Side-chain recognition between a nanobody and a bacterial thioredoxin

The target was a thioredoxin, a small redox protein, from Oscillospiraceae: MIVNLDKNSFKTAIQSEKPILVDFWASWCAPCMMQGEILHQLDEKYPDLQIGKVNVDENRELAMQFRVDSIPTMILFKNNKPLELLIGLRPTDALLELFKKHGASV

The starting design was a nanobody (VHH) of 116 residues: EVQLVESGGGLVQAGGSLRLFCAASGFTVSDYLMAWLRQAPGKRREWVALIFPRGSTDYADSVKDRFTISRDNAKNTVSLQMNSLKPEDTAIYFCARIDERERVLWGQGTQVTVSS

Predicted structure:
Amino acid sequence: MIVNLDKNSFKTAIQSEKPILVDFWASWCAPCMMQGEILHQLDEKYPDLQIGKVNVDENRELAMQFRVDSIPTMILFKNNKPLELLIGLRPTDALLELFKKHGASV
Amino acid sequence: EVQLVESGGGLVQAGGSLRLFCAASGFTVSDYLMAWLRQAPGKRREWVALIFPRGSTDYADSVKDRFTISRDNAKNTVSLQMNSLKPEDTAIYFCARIDERERVLWGQGTQVTVSS
Repeated sequence: MIVNLDKNSFKTAIQSEKPILVDFWASWCAPCMMQGEILHQLDEKYPDLQIGKVNVDENRELAMQFRVDSIPTMILFKNNKPLELLIGLRPTDALLELFKKHGASV
Repeated sequence: EVQLVESGGGLVQAGGSLRLFCAASGFTVSDYLMAWLRQAPGKRREWVALIFPRGSTDYADSVKDRFTISRDNAKNTVSLQMNSLKPEDTAIYFCARIDERERVLWGQGTQVTVSS
């Protein structure tokens, strides 16, 4: 499931006992749009994977809090802890491996 | 000088095949994320295929199972094999390099025209 996150919903989402991948993106960023399509394809095939999207232009405070200085950047969270930092585009197979590593059913 | 030059475009009948080539100079293609994108008349540029440094590939839904991205490290080229071409595939096709800061280097493009 892919959800758009703001400051409040982000705080709730990362508390999940299941891993959630949070994608920091912006509409002017062509590689971010590519990553977004890869995430959409992943979600269609594995709808139980948790994916959050944070638009950095609408959520500058979150981007600053996590020191996101280049996009796309993805952070995998579980139980309120950041577990993986991914800077730049990542292929479907790499994302699946990270979800499996942290206990997702794929 | 860092440069990308596309070639292999042309006119092809629907259902046909075409292979595009992207010659890179000034850097090694296997060190970077390489991409093919396309732009049809009056449309925004859209991605088509990606090949990652470690060899993983991903494709846009519109071309999945018809197009194959590959690279030849000895020739320092990236290729796009296009099969089962449709008139909707008519576009200027661009090769791109995406670096670790997500900056994009573009080639000049090569025209592909698919006639019915």

The site combined helical target residues, including P31, M34, E37, I38 and Q41, with a loop at S70 to P72 and the stretch from G88 to T92. In the starting design, the binder's L37, W47 and I98 gathered around target M34, while its L33 and F52 lay against target L89. Residues are numbered sequentially along each chain, without an antibody numbering scheme. All structures and outcomes described here were computed predictions, and none was checked by experiment.

The first mutation evaluated was E102N, in CDR3, and the result was predicted to bind more loosely than the starting design. The glutamate had rested against target P31, P72 and G88. The shorter, neutral asparagine kept both prolines, left G88, and met target I71 with a hydrogen bond to its backbone, while binder D58 picked up target P91. These contacts did not clearly explain the decline, but a new hydrogen bond was evidently no guarantee of improvement. The starting sequence remained the working design.

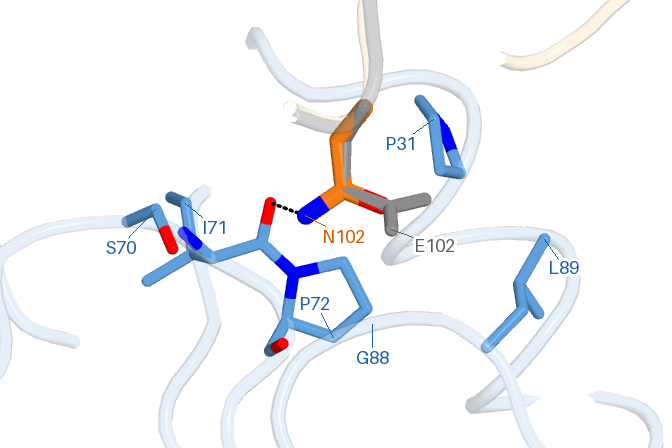
E102N near target P31, I71, P72 and G88, with the old side chain in gray, the new one in orange and target residues in blue. Only one of the repeated predictions is pictured each time, with dashes for its possible hydrogen bonds; the description keeps to bonds found in a majority of the models.

With E100Y applied in CDR3, predicted binding was sharply reduced. The glutamate had made no lasting contact with the target, yet with a bulky aromatic residue in its place the nanobody could not be positioned with confidence. No lost contact accounted for this, although an effect on the shape of the loop was possible.

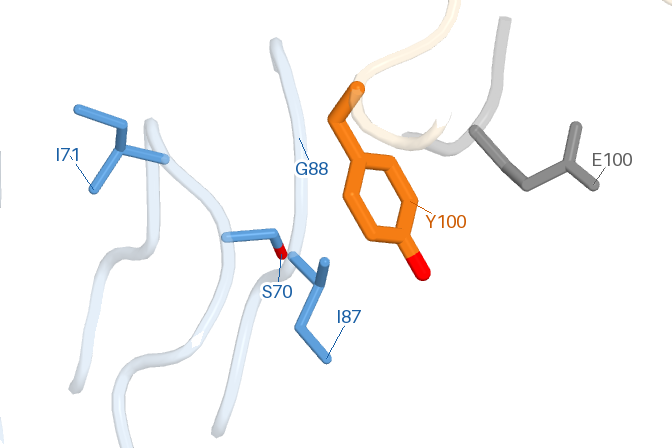
E100Y overlaid on the earlier design's pose, with target S70, I71, I87 and G88.

For modelled binding, D58K in CDR2 was severely detrimental. The aspartate had touched target I38 and formed hydrogen bonds to both the backbone and the side chain of target T92. The lysine variant had no reliable binding arrangement. A carboxylate can accept hydrogen bonds from a backbone amide and a hydroxyl, whereas a charged lysine can only donate them, so the mutation probably removed the chemistry that T92 required.

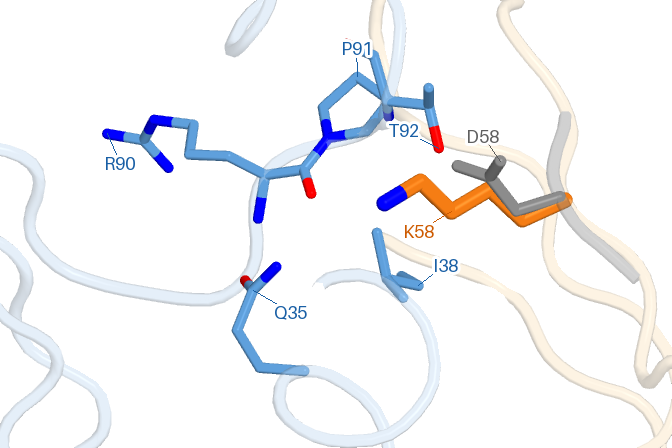
D58K superimposed on the earlier design's pose, beside target I38, R90, P91 and T92.

The binding prediction for D58E, at the same position, was a gain. Glutamate preserved the hydrogen bonds to target T92 and the contact with I38, and it also lay against target P91. Elsewhere, binder D61 stopped packing against target Q41. The extra methylene plausibly let the side chain cover more surface while presenting the same acidic group. This variant became the working design.

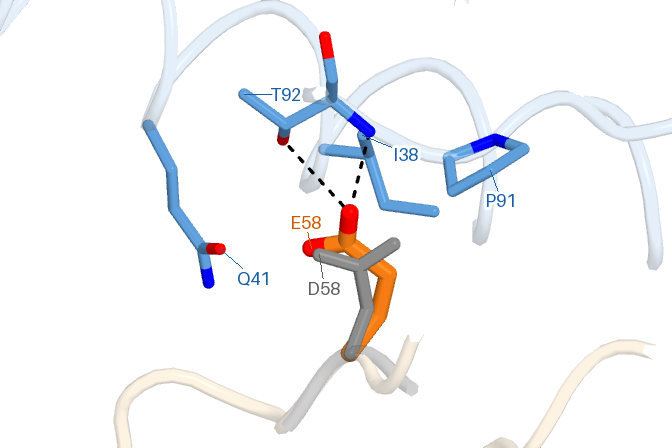
D58E among target I38, Q41, P91 and T92.

Next to be evaluated was F52Y, also in CDR2, which gave a far looser predicted binder than the working design. The phenylalanine had spread across target L89, R90 and P91, and with tyrosine no convincing complex emerged. Since the two residues differ only by a hydroxyl, the site may have lacked either room for that group or a partner to repay its removal from water.

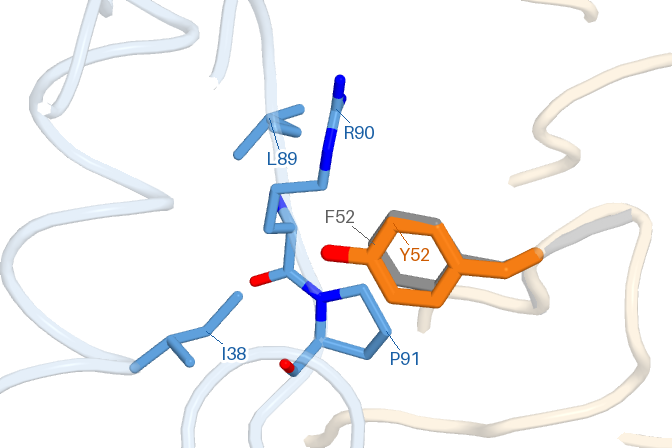
F52Y placed on the earlier design's pose, with target I38, L89, R90 and P91.

With E102N applied to the design that now carried E58, binding was expected to be roughly maintained. In this background E102 had no steady hold on the target. The asparagine touched target P31 and hydrogen-bonded to the backbone of I71. There may have been less to lose here than in the starting design, but the new contacts brought no clear advantage, and the mutation was not kept.

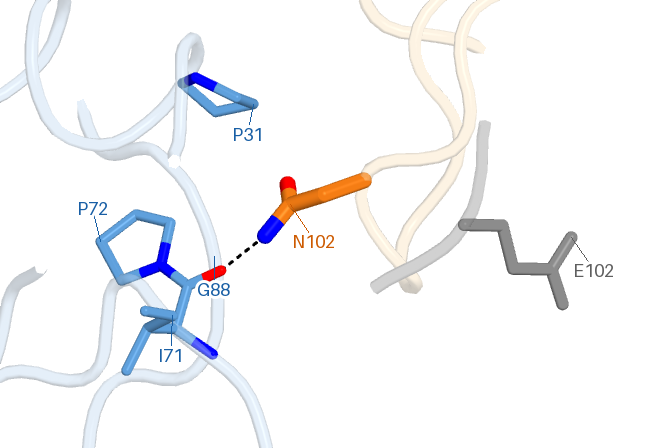
E102N with the old binder overlaid on the new pose, near target P31, I71, P72 and G88.

For predicted binding, F52E was highly unfavorable. The aromatic ring that had covered target L89, R90 and P91 gave way to a flexible acid, and the binder's placement became uncertain. Although an arginine was nearby, this patch appeared to need a nonpolar face more than an opposite charge.

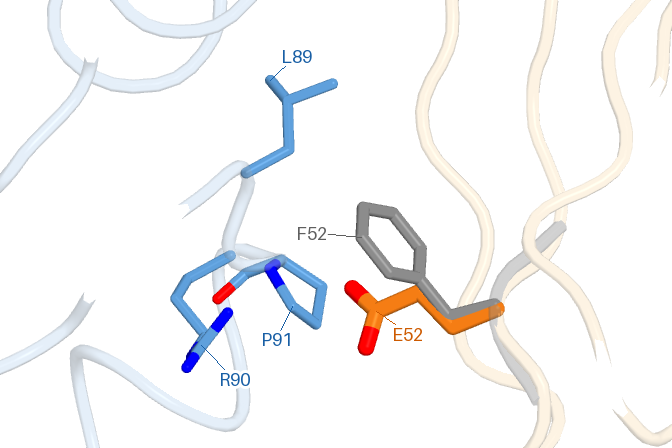
F52E laid onto the earlier design's pose, beside target L89, R90 and P91.

The computed verdict on R54E/E102N, in CDR2 and CDR3, was essentially no change in binding. Neither original residue had engaged the target consistently. E54 only grazed target P91, while N102 lay against target I71 and bonded to its backbone. Binder L37, D61 and V104 gained packing with target M34, Q41 and P31, respectively, but hydrogen bonds were lost from binder W47 and D61 to target E37 and from binder S56 to target D93. The gains and losses may have cancelled, and the working design stayed as it was.

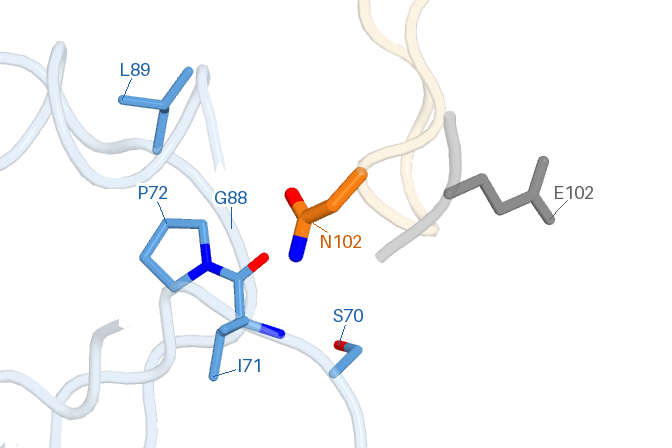
E102N with the old binder superimposed on the new pose, alongside target S70, I71, P72, G88 and L89.

When I98L in CDR3 was evaluated, the resulting nanobody was predicted to bind much more loosely than the working design. Isoleucine had packed against target M34, whereas leucine lost that contact and only brushed target L89. The two are equal in size and similarly hydrophobic, which pointed to shape as the cause. Isoleucine branches at the beta carbon, next to the backbone, and leucine one carbon farther out.

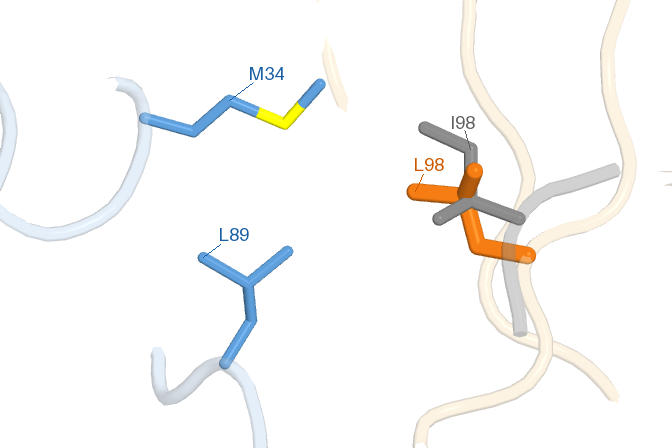
I98L with target M34 and L89.

With F52Y/E58F applied in CDR2, modelled binding was greatly weakened. F52 had covered target L89 through P91, and E58 had touched target I38 and P91 while bonding to T92. The double mutant found no dependable position on the target. Phenylalanine at position 58 could not supply the carboxylate's hydrogen bonds, but F52Y had been very damaging alone, so the cost of E58F could not be separated out.

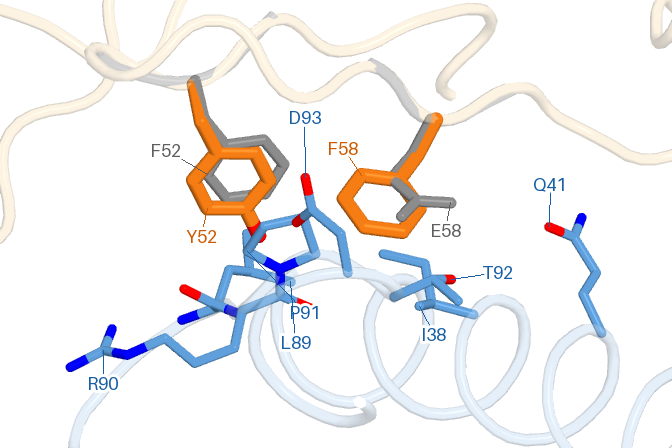
F52Y/E58F overlaid on the earlier design's pose, with target I38, Q41 and L89 through D93.

For computed binding, F52L/R101E was strongly detrimental. Binder R101, in CDR3, had no stable target contact, while F52 had its usual seat on target L89, R90 and P91. After the change, no bound arrangement could be assigned confidently. Leucine may have been a poor substitute for a flat ring, in keeping with the other replacements of F52, although the charge reversal at position 101 could also have contributed.

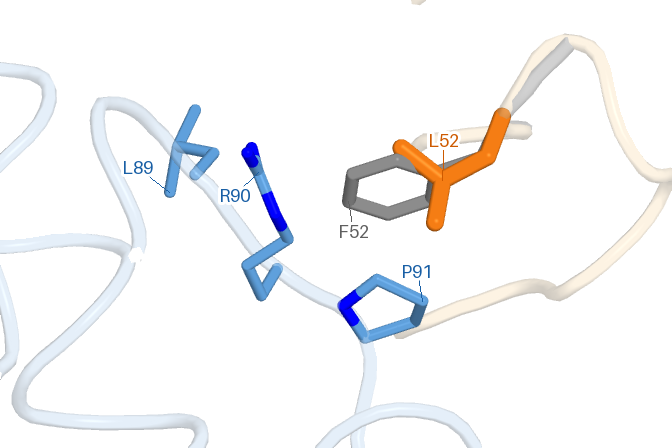
F52L set on the earlier design's pose, near target L89, R90 and P91.

The binding prediction for L33I, in CDR1, was an improvement. Both side chains contacted target L89, and the differences appeared elsewhere. Binder L50 now also met L89, and binder D61 regained its packing against target Q41 while losing a backbone hydrogen bond to E37. Moving the branch point may have allowed a closer hydrophobic fit around L89. I33 joined E58 in the working design.

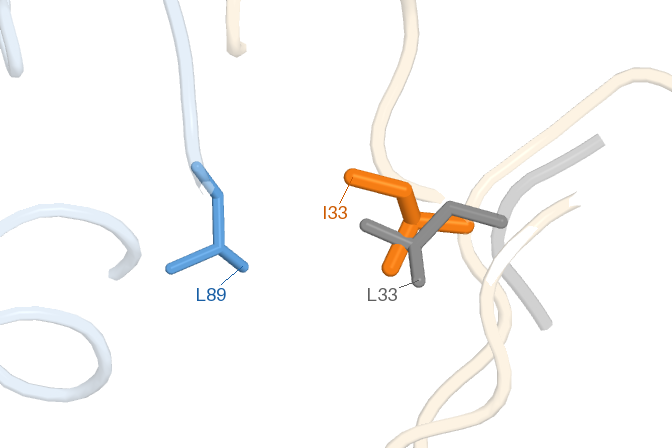
L33I beside target L89.

The pair S56V/E102N was then evaluated, and it yielded a tighter predicted binder than the working design. In CDR2, valine gave up the serine's hydrogen bond to target D93 but stayed against P91, offering a nonpolar surface to the proline ring. In CDR3, E102 had by this stage been touching target P31, P72 and G88 and bonding to the backbone of L89. N102 instead settled against target I71 and P72, with hydrogen bonds to their backbones and to S70. An amide, being both donor and acceptor, suits an exposed loop of this kind.

Binder A35 also gained contact with target M34, and binder I98 with target P31 and L89. Both mutations were carried forward, and the credit belonged to the pair, since S56V was never tested alone and E102N had not helped in earlier backgrounds.

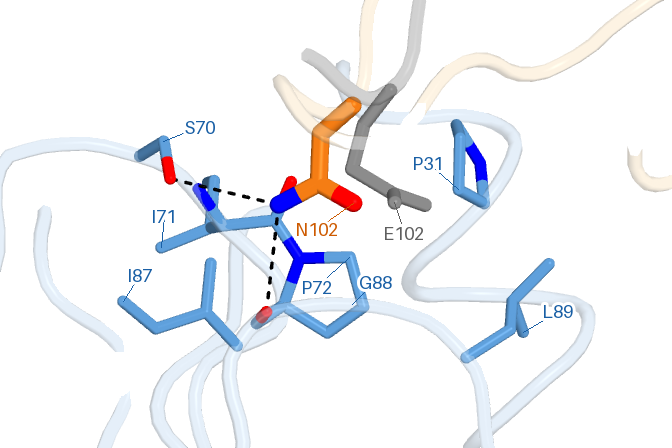
E102N among target P31, S70, I71, P72, G88 and L89.

With L50Y/F52M applied in CDR2, binding was expected to fall steeply. L50 had bridged target M34 and L89, and F52 had continued that cover from L89 to P91. The variant could not be placed reliably. Tyrosine may have crowded the center of the interface, and methionine may have been too flexible to replace a ring, but neither effect was isolated.

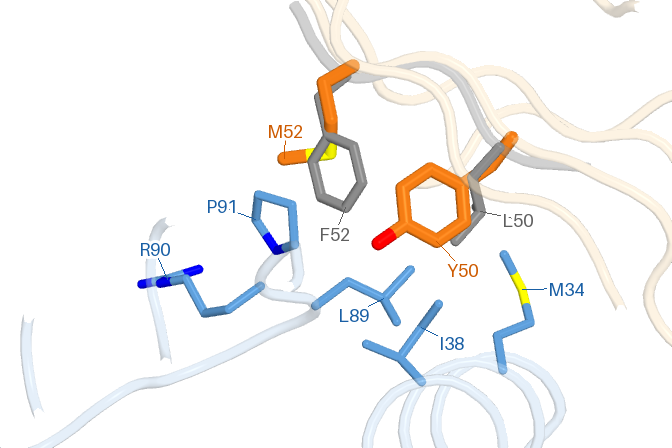
L50Y/F52M superimposed on the earlier design's pose, with target M34, I38, L89, R90 and P91.

For predicted binding, R101K in CDR3 was about neutral. Arginine and lysine each made only glancing contact with target S70. An exchange that preserved positive charge at the rim of the site presumably disturbed little, and the working design retained R101.

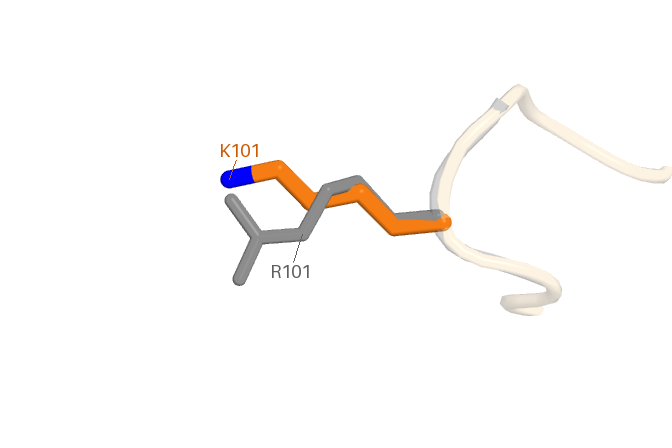
R101K, with no target residue near enough to be drawn.

The modelled result for V56I/I98V was no appreciable change in binding. I56 rested on target P91 as valine had, while the smaller V98 kept target P31 and L89 but no longer reached M34. Loss of the M34 contact was therefore unlikely to be the whole explanation for I98L. The beta branch shared by valine and isoleucine may have mattered more, although the background differed and I56 could have offset a cost. Neither mutation was retained.

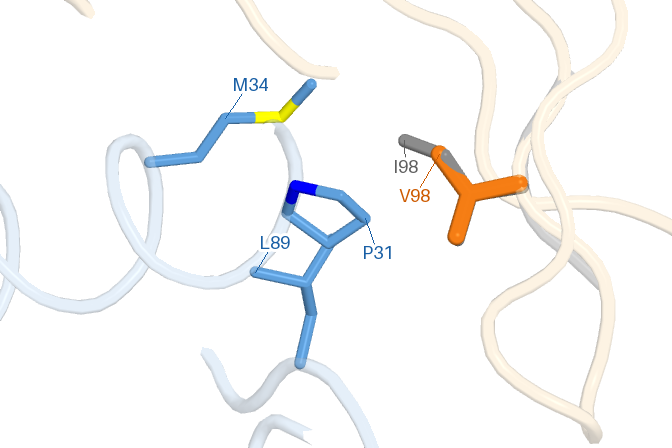
I98V with target P31, M34 and L89.

The best design overall carried L33I/S56V/D58E/E102N. Its interface was modelled with confidence, and it was predicted to bind far better than the starting design. Its sequence was: EVQLVESGGGLVQAGGSLRLFCAASGFTVSDYIMAWLRQAPGKRREWVALIFPRGVTEYADSVKDRFTISRDNAKNTVSLQMNSLKPEDTAIYFCARIDERNRVLWGQGTQVTVSS

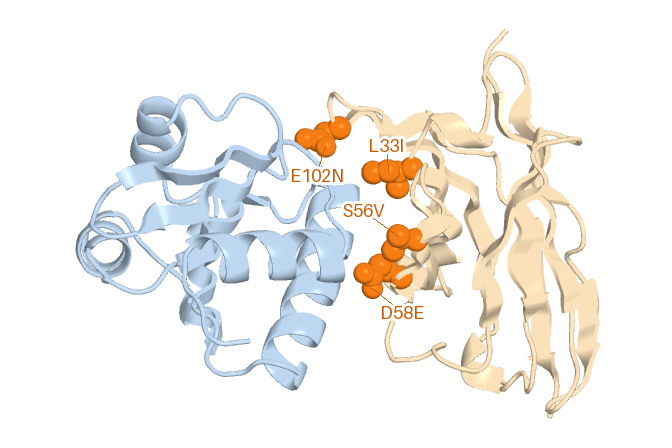
The whole final complex, with the target in pale blue, the binder in pale orange and the side chains that differ from the start as orange spheres.

The predictions favored a binder that covered target M34 and L89 with closely fitted nonpolar side chains. Binder A35, L37 and W47 met M34, I33 met L89, and L50 and I98 touched both. Isoleucine was preferred to leucine at binder positions 33 and 98, and valine at 98 was tolerated alongside I56. Position 52 called for phenylalanine against target L89, R90 and P91.

Around that core, the predictions favored an acid at binder position 58 to bond with target T92, with glutamate ahead of aspartate. They also favored a branched nonpolar residue at position 56, on target P91, in combination with asparagine at 102 along the target's S70 to P72 loop. The changes to avoid were any tested replacement of F52, lysine at 58, leucine at 98 and tyrosine at 100, even though E100 had made no steady contact. Aromatic residues at 50 and 58 remained suspect, having been tried only together with a change at F52.